Interviewer: How does a helix grip a site where oily and aromatic side chains on beta strands lie among charged groups? That is the problem posed by this DUF4309 domain-containing protein.

The target sequence: MKFIKFFLIGYMVSILAGCGQGDSIVMNIEELERPSSVVSAATPSFLSFTWIEKGFNGVFAPSDQAIGKSQAEVVAQLGEPNEKGSYEGGHFYAYDRTTYIFSKKDDLLEAITMDISDYKVSADEMKRALGTPDRSEIDELSGYWTYHYELDDYTLYFEAQDEGSSLEFVWFMKNK

The starting minibinder, with 71 residues: SKELKRQVYQLFKINLYLYGDENPDKEELEKALEAVSETFEESGGHPEAEEIIEEYKAYIEKYFDKLKKEQ

Structure prediction before any mutation:
Amino acid sequence: MKFIKFFLIGYMVSILAGCGQGDSIVMNIEELERPSSVVSAATPSFLSFTWIEKGFNGVFAPSDQAIGKSQAEVVAQLGEPNEKGSYEGGHFYAYDRTTYIFSKKDDLLEAITMDISDYKVSADEMKRALGTPDRSEIDELSGYWTYHYELDDYTLYFEAQDEGSSLEFVWFMKNK
Amino acid sequence: SKELKRQVYQLFKINLYLYGDENPDKEELEKALEAVSETFEESGGHPEAEEIIEEYKAYIEKYFDKLKKEQ
Repeated sequence: MKFIKFFLIGYMVSILAGCGQGDSIVMNIEELERPSSVVSAATPSFLSFTWIEKGFNGVFAPSDQAIGKSQAEVVAQLGEPNEKGSYEGGHFYAYDRTTYIFSKKDDLLEAITMDISDYKVSADEMKRALGTPDRSEIDELSGYWTYHYELDDYTLYFEAQDEGSSLEFVWFMKNK
Repeated sequence: SKELKRQVYQLFKINLYLYGDENPDKEELEKALEAVSETFEESGGHPEAEEIIEEYKAYIEKYFDKLKKEQ
């Protein structure tokens, strides 16, 4: 019997399940004050300064995952990945648009990358939310324009096809 | 398609990151692209993805040729 090698990424349309409504304590009780606490489904912008604050602590804001977690710790929090892969002794777990990359040296979470193209975030929106990048330049190896935020022991950086184009990917990683 | 190009790009970058060199040379970049190609072959082959991979190989070739001329 042969072992079937898993796809590194079977990049497919994920099943978009309709949102289930498993609420238990959505209270519309008059006891709650009428402040604007529930007046709007405030969907804050995708980027906010929280990304910087958590990034300084090694935490990727969208998923609250911390650099240095084990594979088991990530699975305990996020569930089983959609796809698993390996290359050159390192491993990665893919969850829809987000991939968690584990060091080949110690098998601990070392980098996270996310496809953020669906959020249609402009470079100007990014700068308003996060501040001026510490470095902005083309990556000659890929041809993508990059914006880097240096967060002590960590780097948060974004990629776009051209300077000023909407952001397509984000990376968060421990500095070497 | 644009979506497929982005998928090929992301997988290439993940493989390159896992390779681990800070300054990958041409051979390392080509190996990372070969790994991407093998992934698609194992899933039954994707002629459009192979075209995209060949475009990236050509880009890498031109990039390194440009570096040699700057010497």

Designer: Its first helix lies across those strands, with two more helices contributing at the edges. Every structure and outcome here is computed, not measured. Each mutant is compared with the incumbent, the best design so far.

Interviewer: Does Q10L with A32F make the binder less effective?

Designer: Yes, by prediction. In helix 1, Leu10 keeps glutamine's contact with target Phe169 but cannot hydrogen-bond to target Tyr11. In helix 2, Phe32 reaches target Tyr87, which alanine only grazes. The lost bond may outweigh that packing.

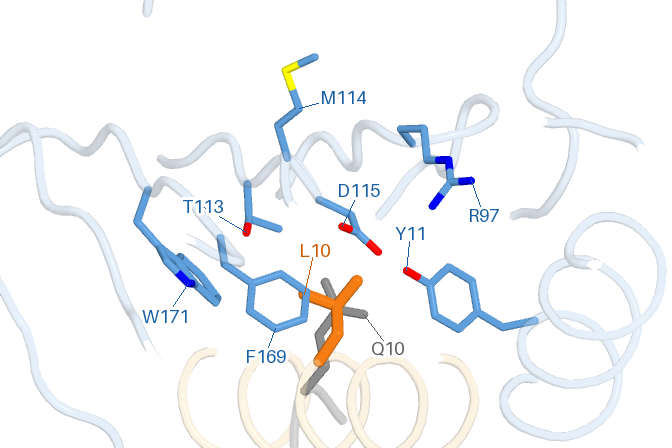
Q10L near target Tyr11 and Phe169, with the old side chain gray, the new one orange and target residues blue. Only one of the repeated predictions is pictured each time, with dashes for its possible hydrogen bonds; the text counts only contacts that most of the models share.

Interviewer: Does T39D with Y59R gain or lose affinity?

Designer: It gains predicted affinity and becomes the incumbent. Position 39, in helix 2, moves from target Leu8 to Ile4. In helix 3, Tyr59 bonds to the backbone of target Glu140, whereas Arg59 bonds to that of Ser142. Arginine may suit this acidic loop, but neither swap is isolated.

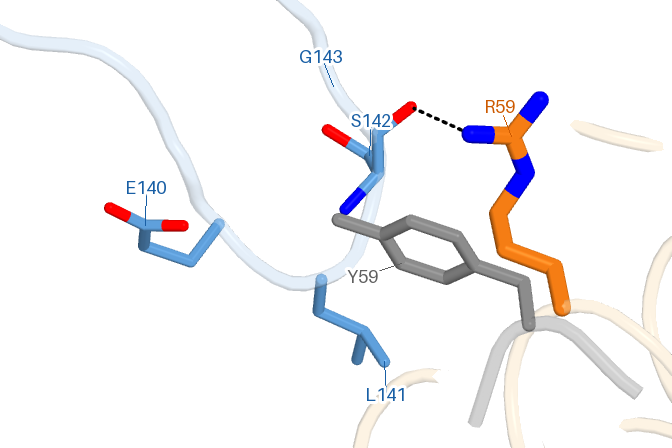
Y59R beside the target loop from Glu140 to Gly143.

Interviewer: Do Y9V and R59Y make a weaker binder?

Designer: Yes, much weaker in the model. In helix 1, Tyr9 touches target Ser142, Tyr144 and Phe169 and hydrogen-bonds to Glu159; short, branched valine keeps only Tyr144. Tyr59 returns to target Glu140. The binder shifts, and its Ile14 loses much of its hydrophobic seat.

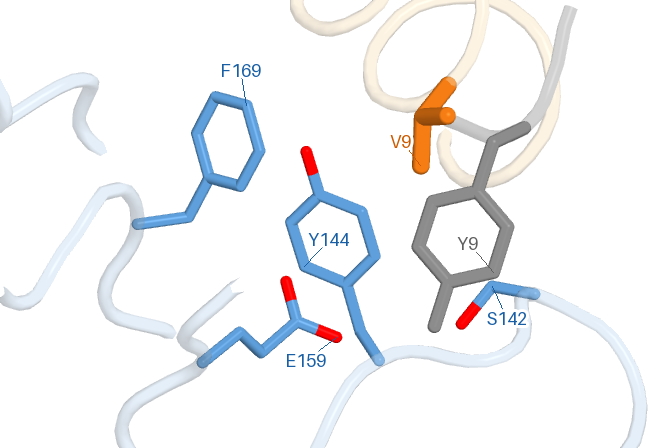
Y9V with target Ser142, Tyr144, Glu159 and Phe169.

Interviewer: Do E3W, K13Y, A32W and D39Y improve binding?

Designer: No, predicted binding is far worse. In helix 1, Glu3 and Lys13 give up the charges that pair with target Arg97 and Glu159. Four large rings may also crowd the interface, but the model cannot place this mutant reliably, so the cause is uncertain.

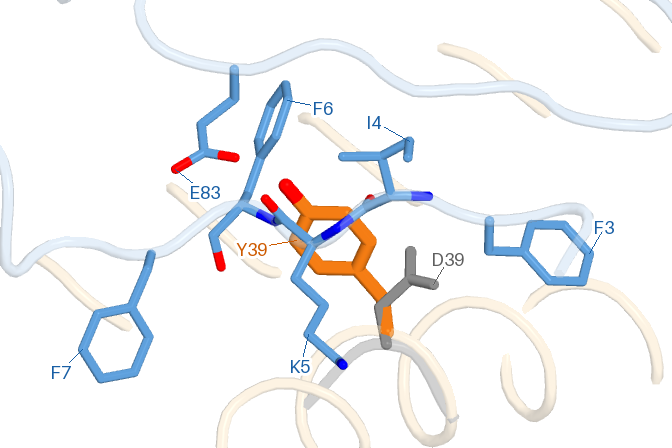
D39Y laid onto the incumbent's pose, near target Phe3 through Phe7.

Interviewer: Which binds more tightly, the incumbent or a mutant with N15Y, Y19A and S43V?

Designer: The mutant, as computed, so all three carry forward. In helix 1, Tyr15 adds target Phe92 to asparagine's contact with Tyr87, plausibly extending an aromatic cluster. Ala19 gives up target Glu88 but keeps the backbone bond to Lys104. In helix 2, Val43 settles against target Lys5 and Ile9, where serine hardly engages.

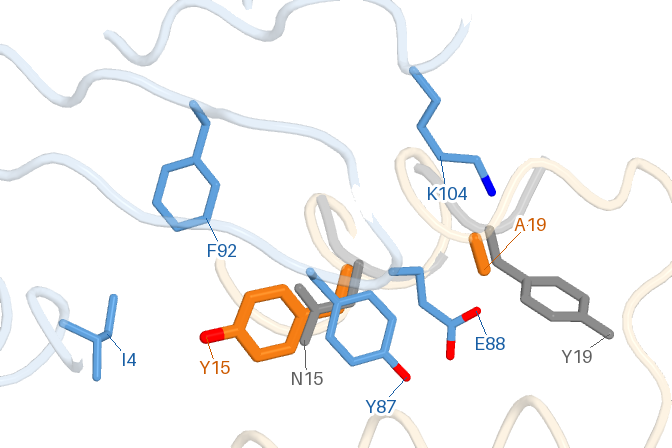
N15Y and Y19A near target Tyr87, Glu88, Phe92 and Lys104.

Interviewer: Would Q7I, E22W, E42Y and Y56I help or hurt?

Designer: Hurt, badly, the model says. Ile7 finds target Tyr11, while Ile56 loses tyrosine's faint contacts. Trp22, in a loop, and Tyr42, in helix 2, trade salt bridges with target Lys176 and Lys2 for packing. Binder Ile14 also leaves target Phe92 and Ile101. New peripheral contacts seem poor compensation.

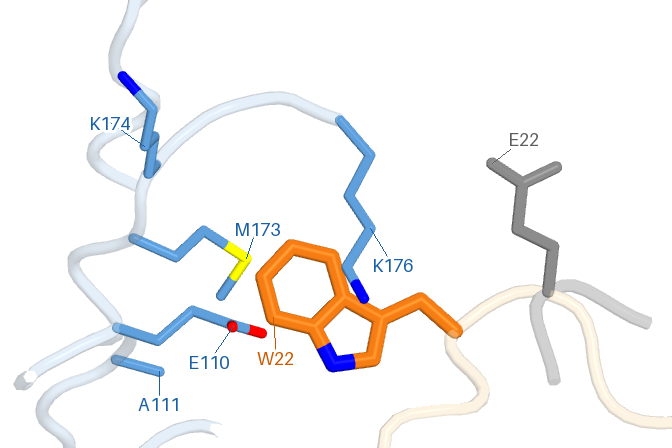
E22W near target Glu110, Met173 and Lys176.

Interviewer: Is the binder less effective with K2E, Y9N, Y15L and D39L?

Designer: Yes, it is predicted to be. Asn9 only brushes target Ser142 and Tyr144, Leu15 loses target Phe92, and Leu39 loses target Ile4. Position 2 has no stable contact either way. Thinner packing is a plausible cause.

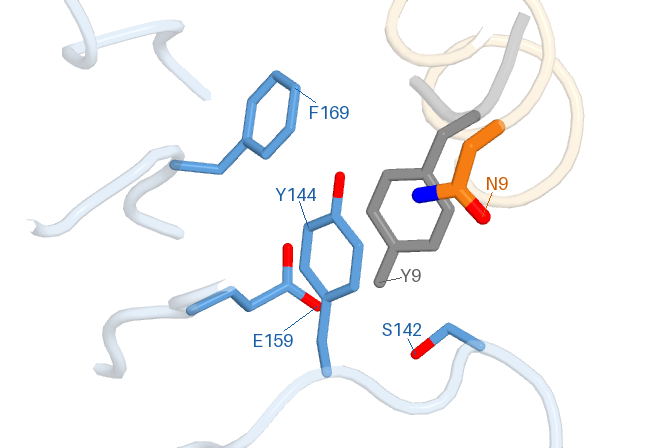
Y9N with target Ser142, Tyr144, Glu159 and Phe169.

Interviewer: What happens to affinity with Y17R, L18F and Y56F?

Designer: Predicted affinity falls. In helix 1, Tyr17 covers target Ile101, Ala111, Trp171 and Met173 and hydrogen-bonds to Glu110. Arginine forms a salt bridge there, but loses Ala111 and brings positive charge near target Lys176. Phe18 touches more than leucine does, and Phe56 stays marginal. Extra contacts need not mean a better fit.

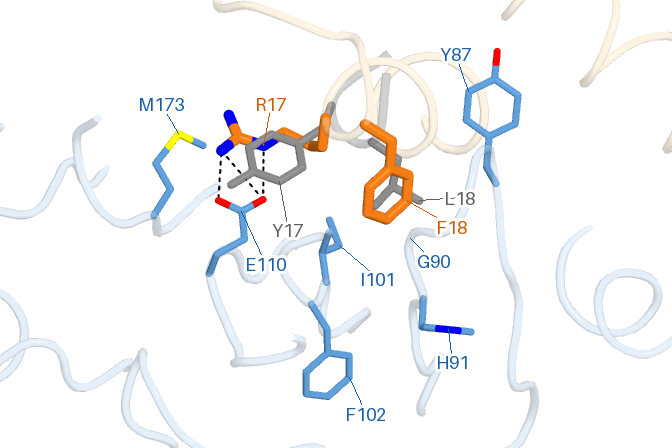
L18F and Y17R near target Tyr87, Ile101, Glu110 and Met173.

Interviewer: Do Q7L and Y63I weaken the binder?

Designer: Yes, greatly, by prediction, and no dependable pose emerges. In the incumbent, Gln7 only skims the target, while Tyr63 in helix 3 rests on target Glu140 and Leu141. Losing that ring may matter, though Leu7 could also be responsible.

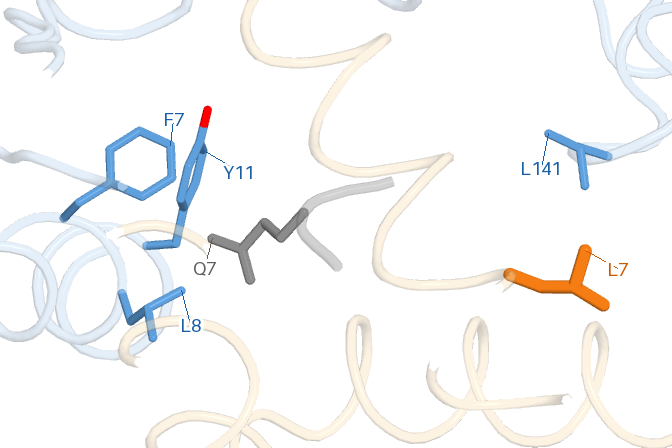
Q7L laid onto the incumbent's pose, near target Phe7, Leu8 and Tyr11.

Interviewer: Does Y9V with A32W bind better?

Designer: No, far worse in the model. Trp32 reaches target Tyr87 and Glu88, but Val9 again keeps only target Tyr144. Two large losses now share this valine, which suggests it fills the space poorly, although it never appears alone.

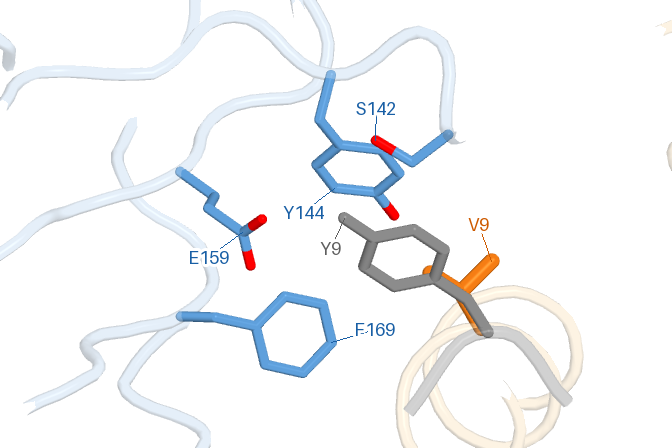
Y9V beside target Tyr144, Glu159 and Phe169.

Interviewer: Which binds more tightly, E3Y with K66R or the incumbent?

Designer: Neither; their predictions look equivalent, so the incumbent stays. Tyr3 loses the salt bridge to target Arg97, and Arg66 in helix 3 loses lysine's bridge to target Glu140. Both pairs seem dispensable, perhaps because water competes for charges at the rim.

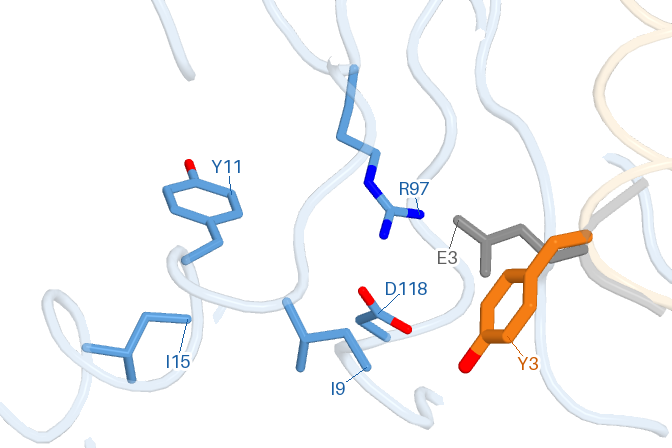
E3Y near target Arg97 and Asp118.

Interviewer: Would Q7L, K13L, I14Y and L29Y help or hurt?

Designer: They are predicted to hurt severely, leaving no trustworthy pose. Leu13 cannot pair with target Glu159, and tyrosine may be too bulky for Ile14's seat on target Phe92, Thr99, Ile101 and Thr113. Leu29's contact with target Leu141 is also at stake, and Leu7 recurs, so blame is uncertain.

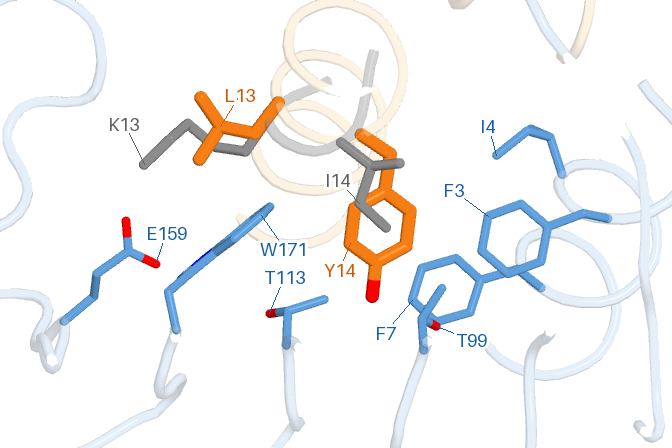
I14Y and K13L near target Thr99, Thr113, Glu159 and Trp171.

Interviewer: Do E3K, R6H, I14L and L18E reduce its effectiveness?

Designer: Yes, sharply, as modelled, and the pose moves. Lys3 loses target Arg97, while His6 loses arginine's bonds to target Asp115 and Ser117. Leu14 keeps only target Ile101 of its old partners. Glu18 puts an acid on a hydrophobic patch near target Glu110, probably an unfavorable setting.

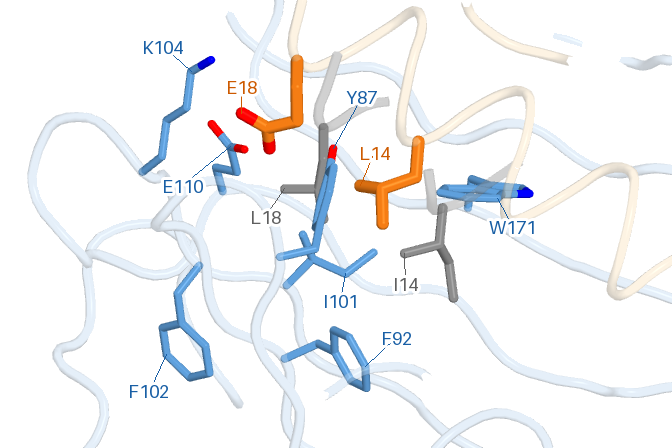
L18E and I14L near target Tyr87, Phe92, Ile101 and Glu110.

Interviewer: Is affinity gained or lost with Y9L, L11Q, K13Q and L18I?

Designer: Gained, by prediction, making this the incumbent. Leu9 keeps target Ser142 and Tyr144, so tyrosine is not essential. Gln13 replaces the salt bridge to target Glu159 with a hydrogen bond, and Gln11 trades packing on target Ile4 for a bond to Lys5. Ile18 retains leucine's contacts. Binder Asp39 and Phe40 also reach target Phe6. No single swap can take the credit.

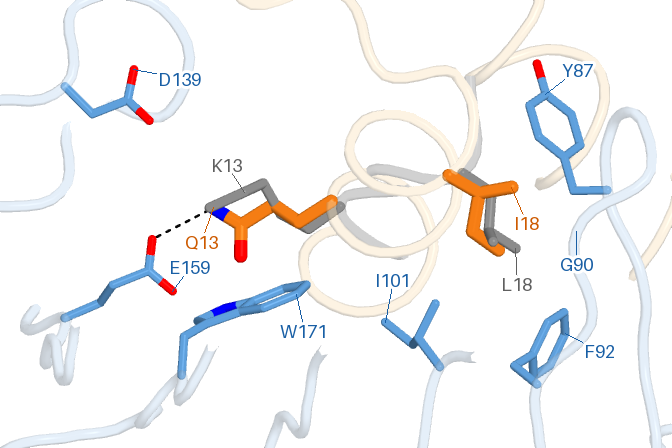
L18I and K13Q near target Tyr87, Phe92, Ile101 and Glu159.

Interviewer: Do A35R and E55K make it weaker?

Designer: Yes, in the prediction. Arg35 in helix 2 touches target Tyr87 as alanine does, and position 55 stays clear of the target. Binder Gln11 switches from target Lys5 to Tyr87, and binder Tyr15 loses target Phe92. The swaps' own contacts don't explain the drop.

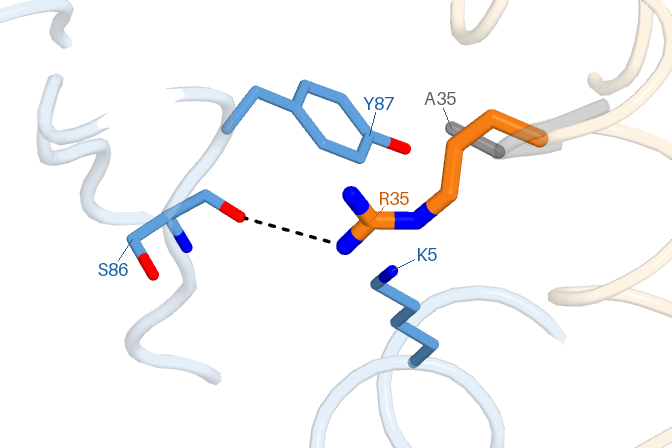
A35R near target Lys5, Ser86 and Tyr87.

Interviewer: Does binding rise with Q13H, Y15R, F40L and R59Y?

Designer: No, predicted binding drops. His13 loses the bond to target Glu159, Arg15 loses target Phe92, and Leu40 moves from target Phe6 to Phe7. Tyr59 regains its bond to the target's Glu140 backbone, apparently too little to compensate.

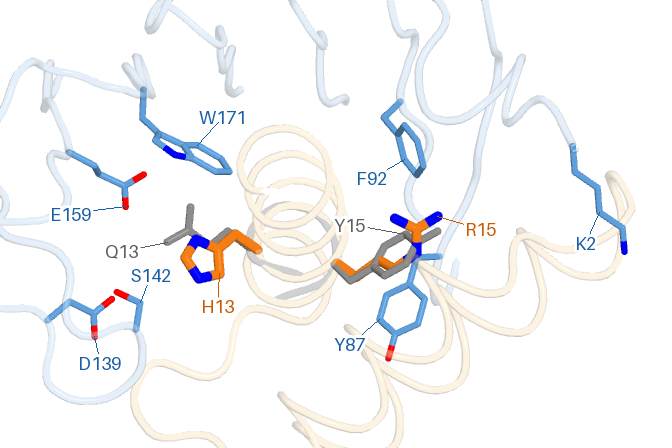
Y15R and Q13H near target Tyr87, Phe92, Glu159 and Trp171.

Interviewer: Which is tighter, the incumbent or A35R with E42Q and P47E?

Designer: Neither, as computed, and the incumbent remains. Arg35 adds a bond to the backbone of target Ser86, while binder Gln11 loses target Lys5. Gln42 just grazes target Met1, and Glu47 makes no lasting contact. Arginine at 35 therefore seems tolerable in some company.

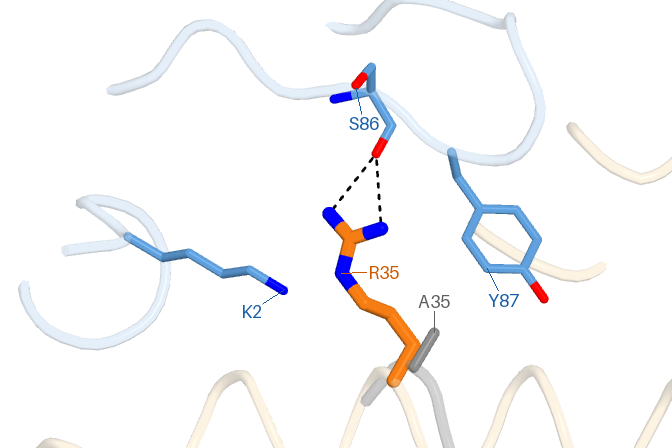
A35R near target Lys2, Ser86 and Tyr87.

Interviewer: Would K31R and E42Q help or hurt?

Designer: Neither, really, in the model. In helix 2, arginine preserves lysine's salt bridge to target Glu88, and position 42 stays out of steady contact. The chemistry changes little, and the incumbent stands.

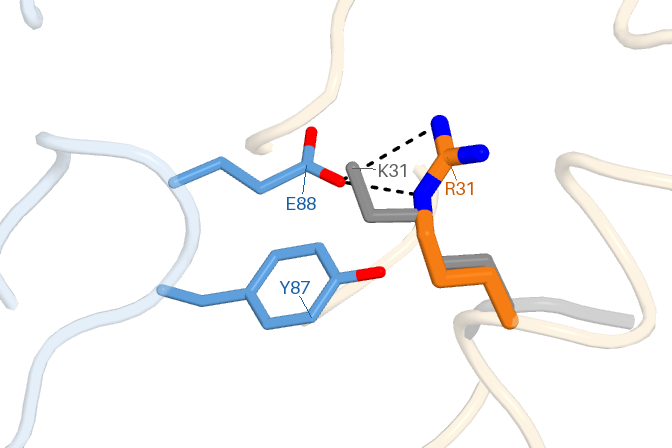
K31R beside target Tyr87 and Glu88.

Interviewer: Which design is best overall?

Designer: The one carrying Y9L, L11Q, K13Q, N15Y, L18I, Y19A, T39D, S43V and Y59R. It is predicted to bind far better than the start, with a confidently modelled interface.

Its sequence: SKELKRQVLQQFQIYLYIAGDENPDKEELEKALEAVSEDFEEVGGHPEAEEIIEEYKARIEKYFDKLKKEQ

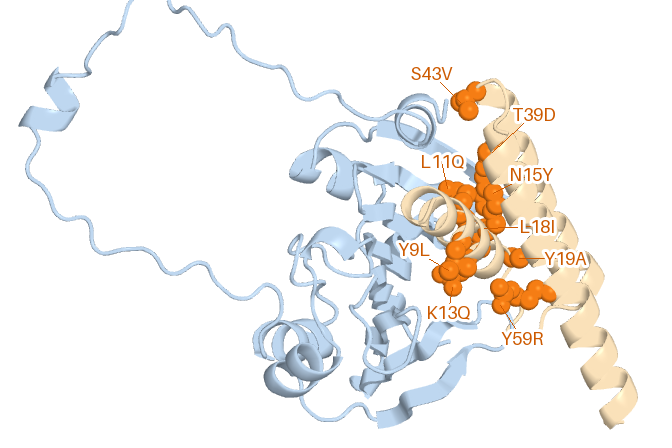
The final complex, with the target pale blue, the binder pale orange and side chains that differ from the start as orange spheres.

Interviewer: What does this target want from a binder?

Designer: The predictions favor a hydrophobic face on helix 1, though grouped swaps make each preference an inference. Binder Ile14 and isoleucine or leucine at 18 cover the strands around target Ile101. Binder Tyr15 meets target Tyr87 and Phe92, while binder Tyr17 combines packing with a bond to target Glu110. Position 9 suits leucine or tyrosine against target Ser142 and Tyr144.

Around that face, they favor binder Arg6 opposite target Asp115, glutamine or lysine at 13 opposite target Glu159, and binder Tyr63 on the target's Glu140 loop. They disfavor valine or asparagine at 9, acid at 18, replacing Gln7 with a hydrophobic residue, and adding several bulky rings at the expense of salt bridges.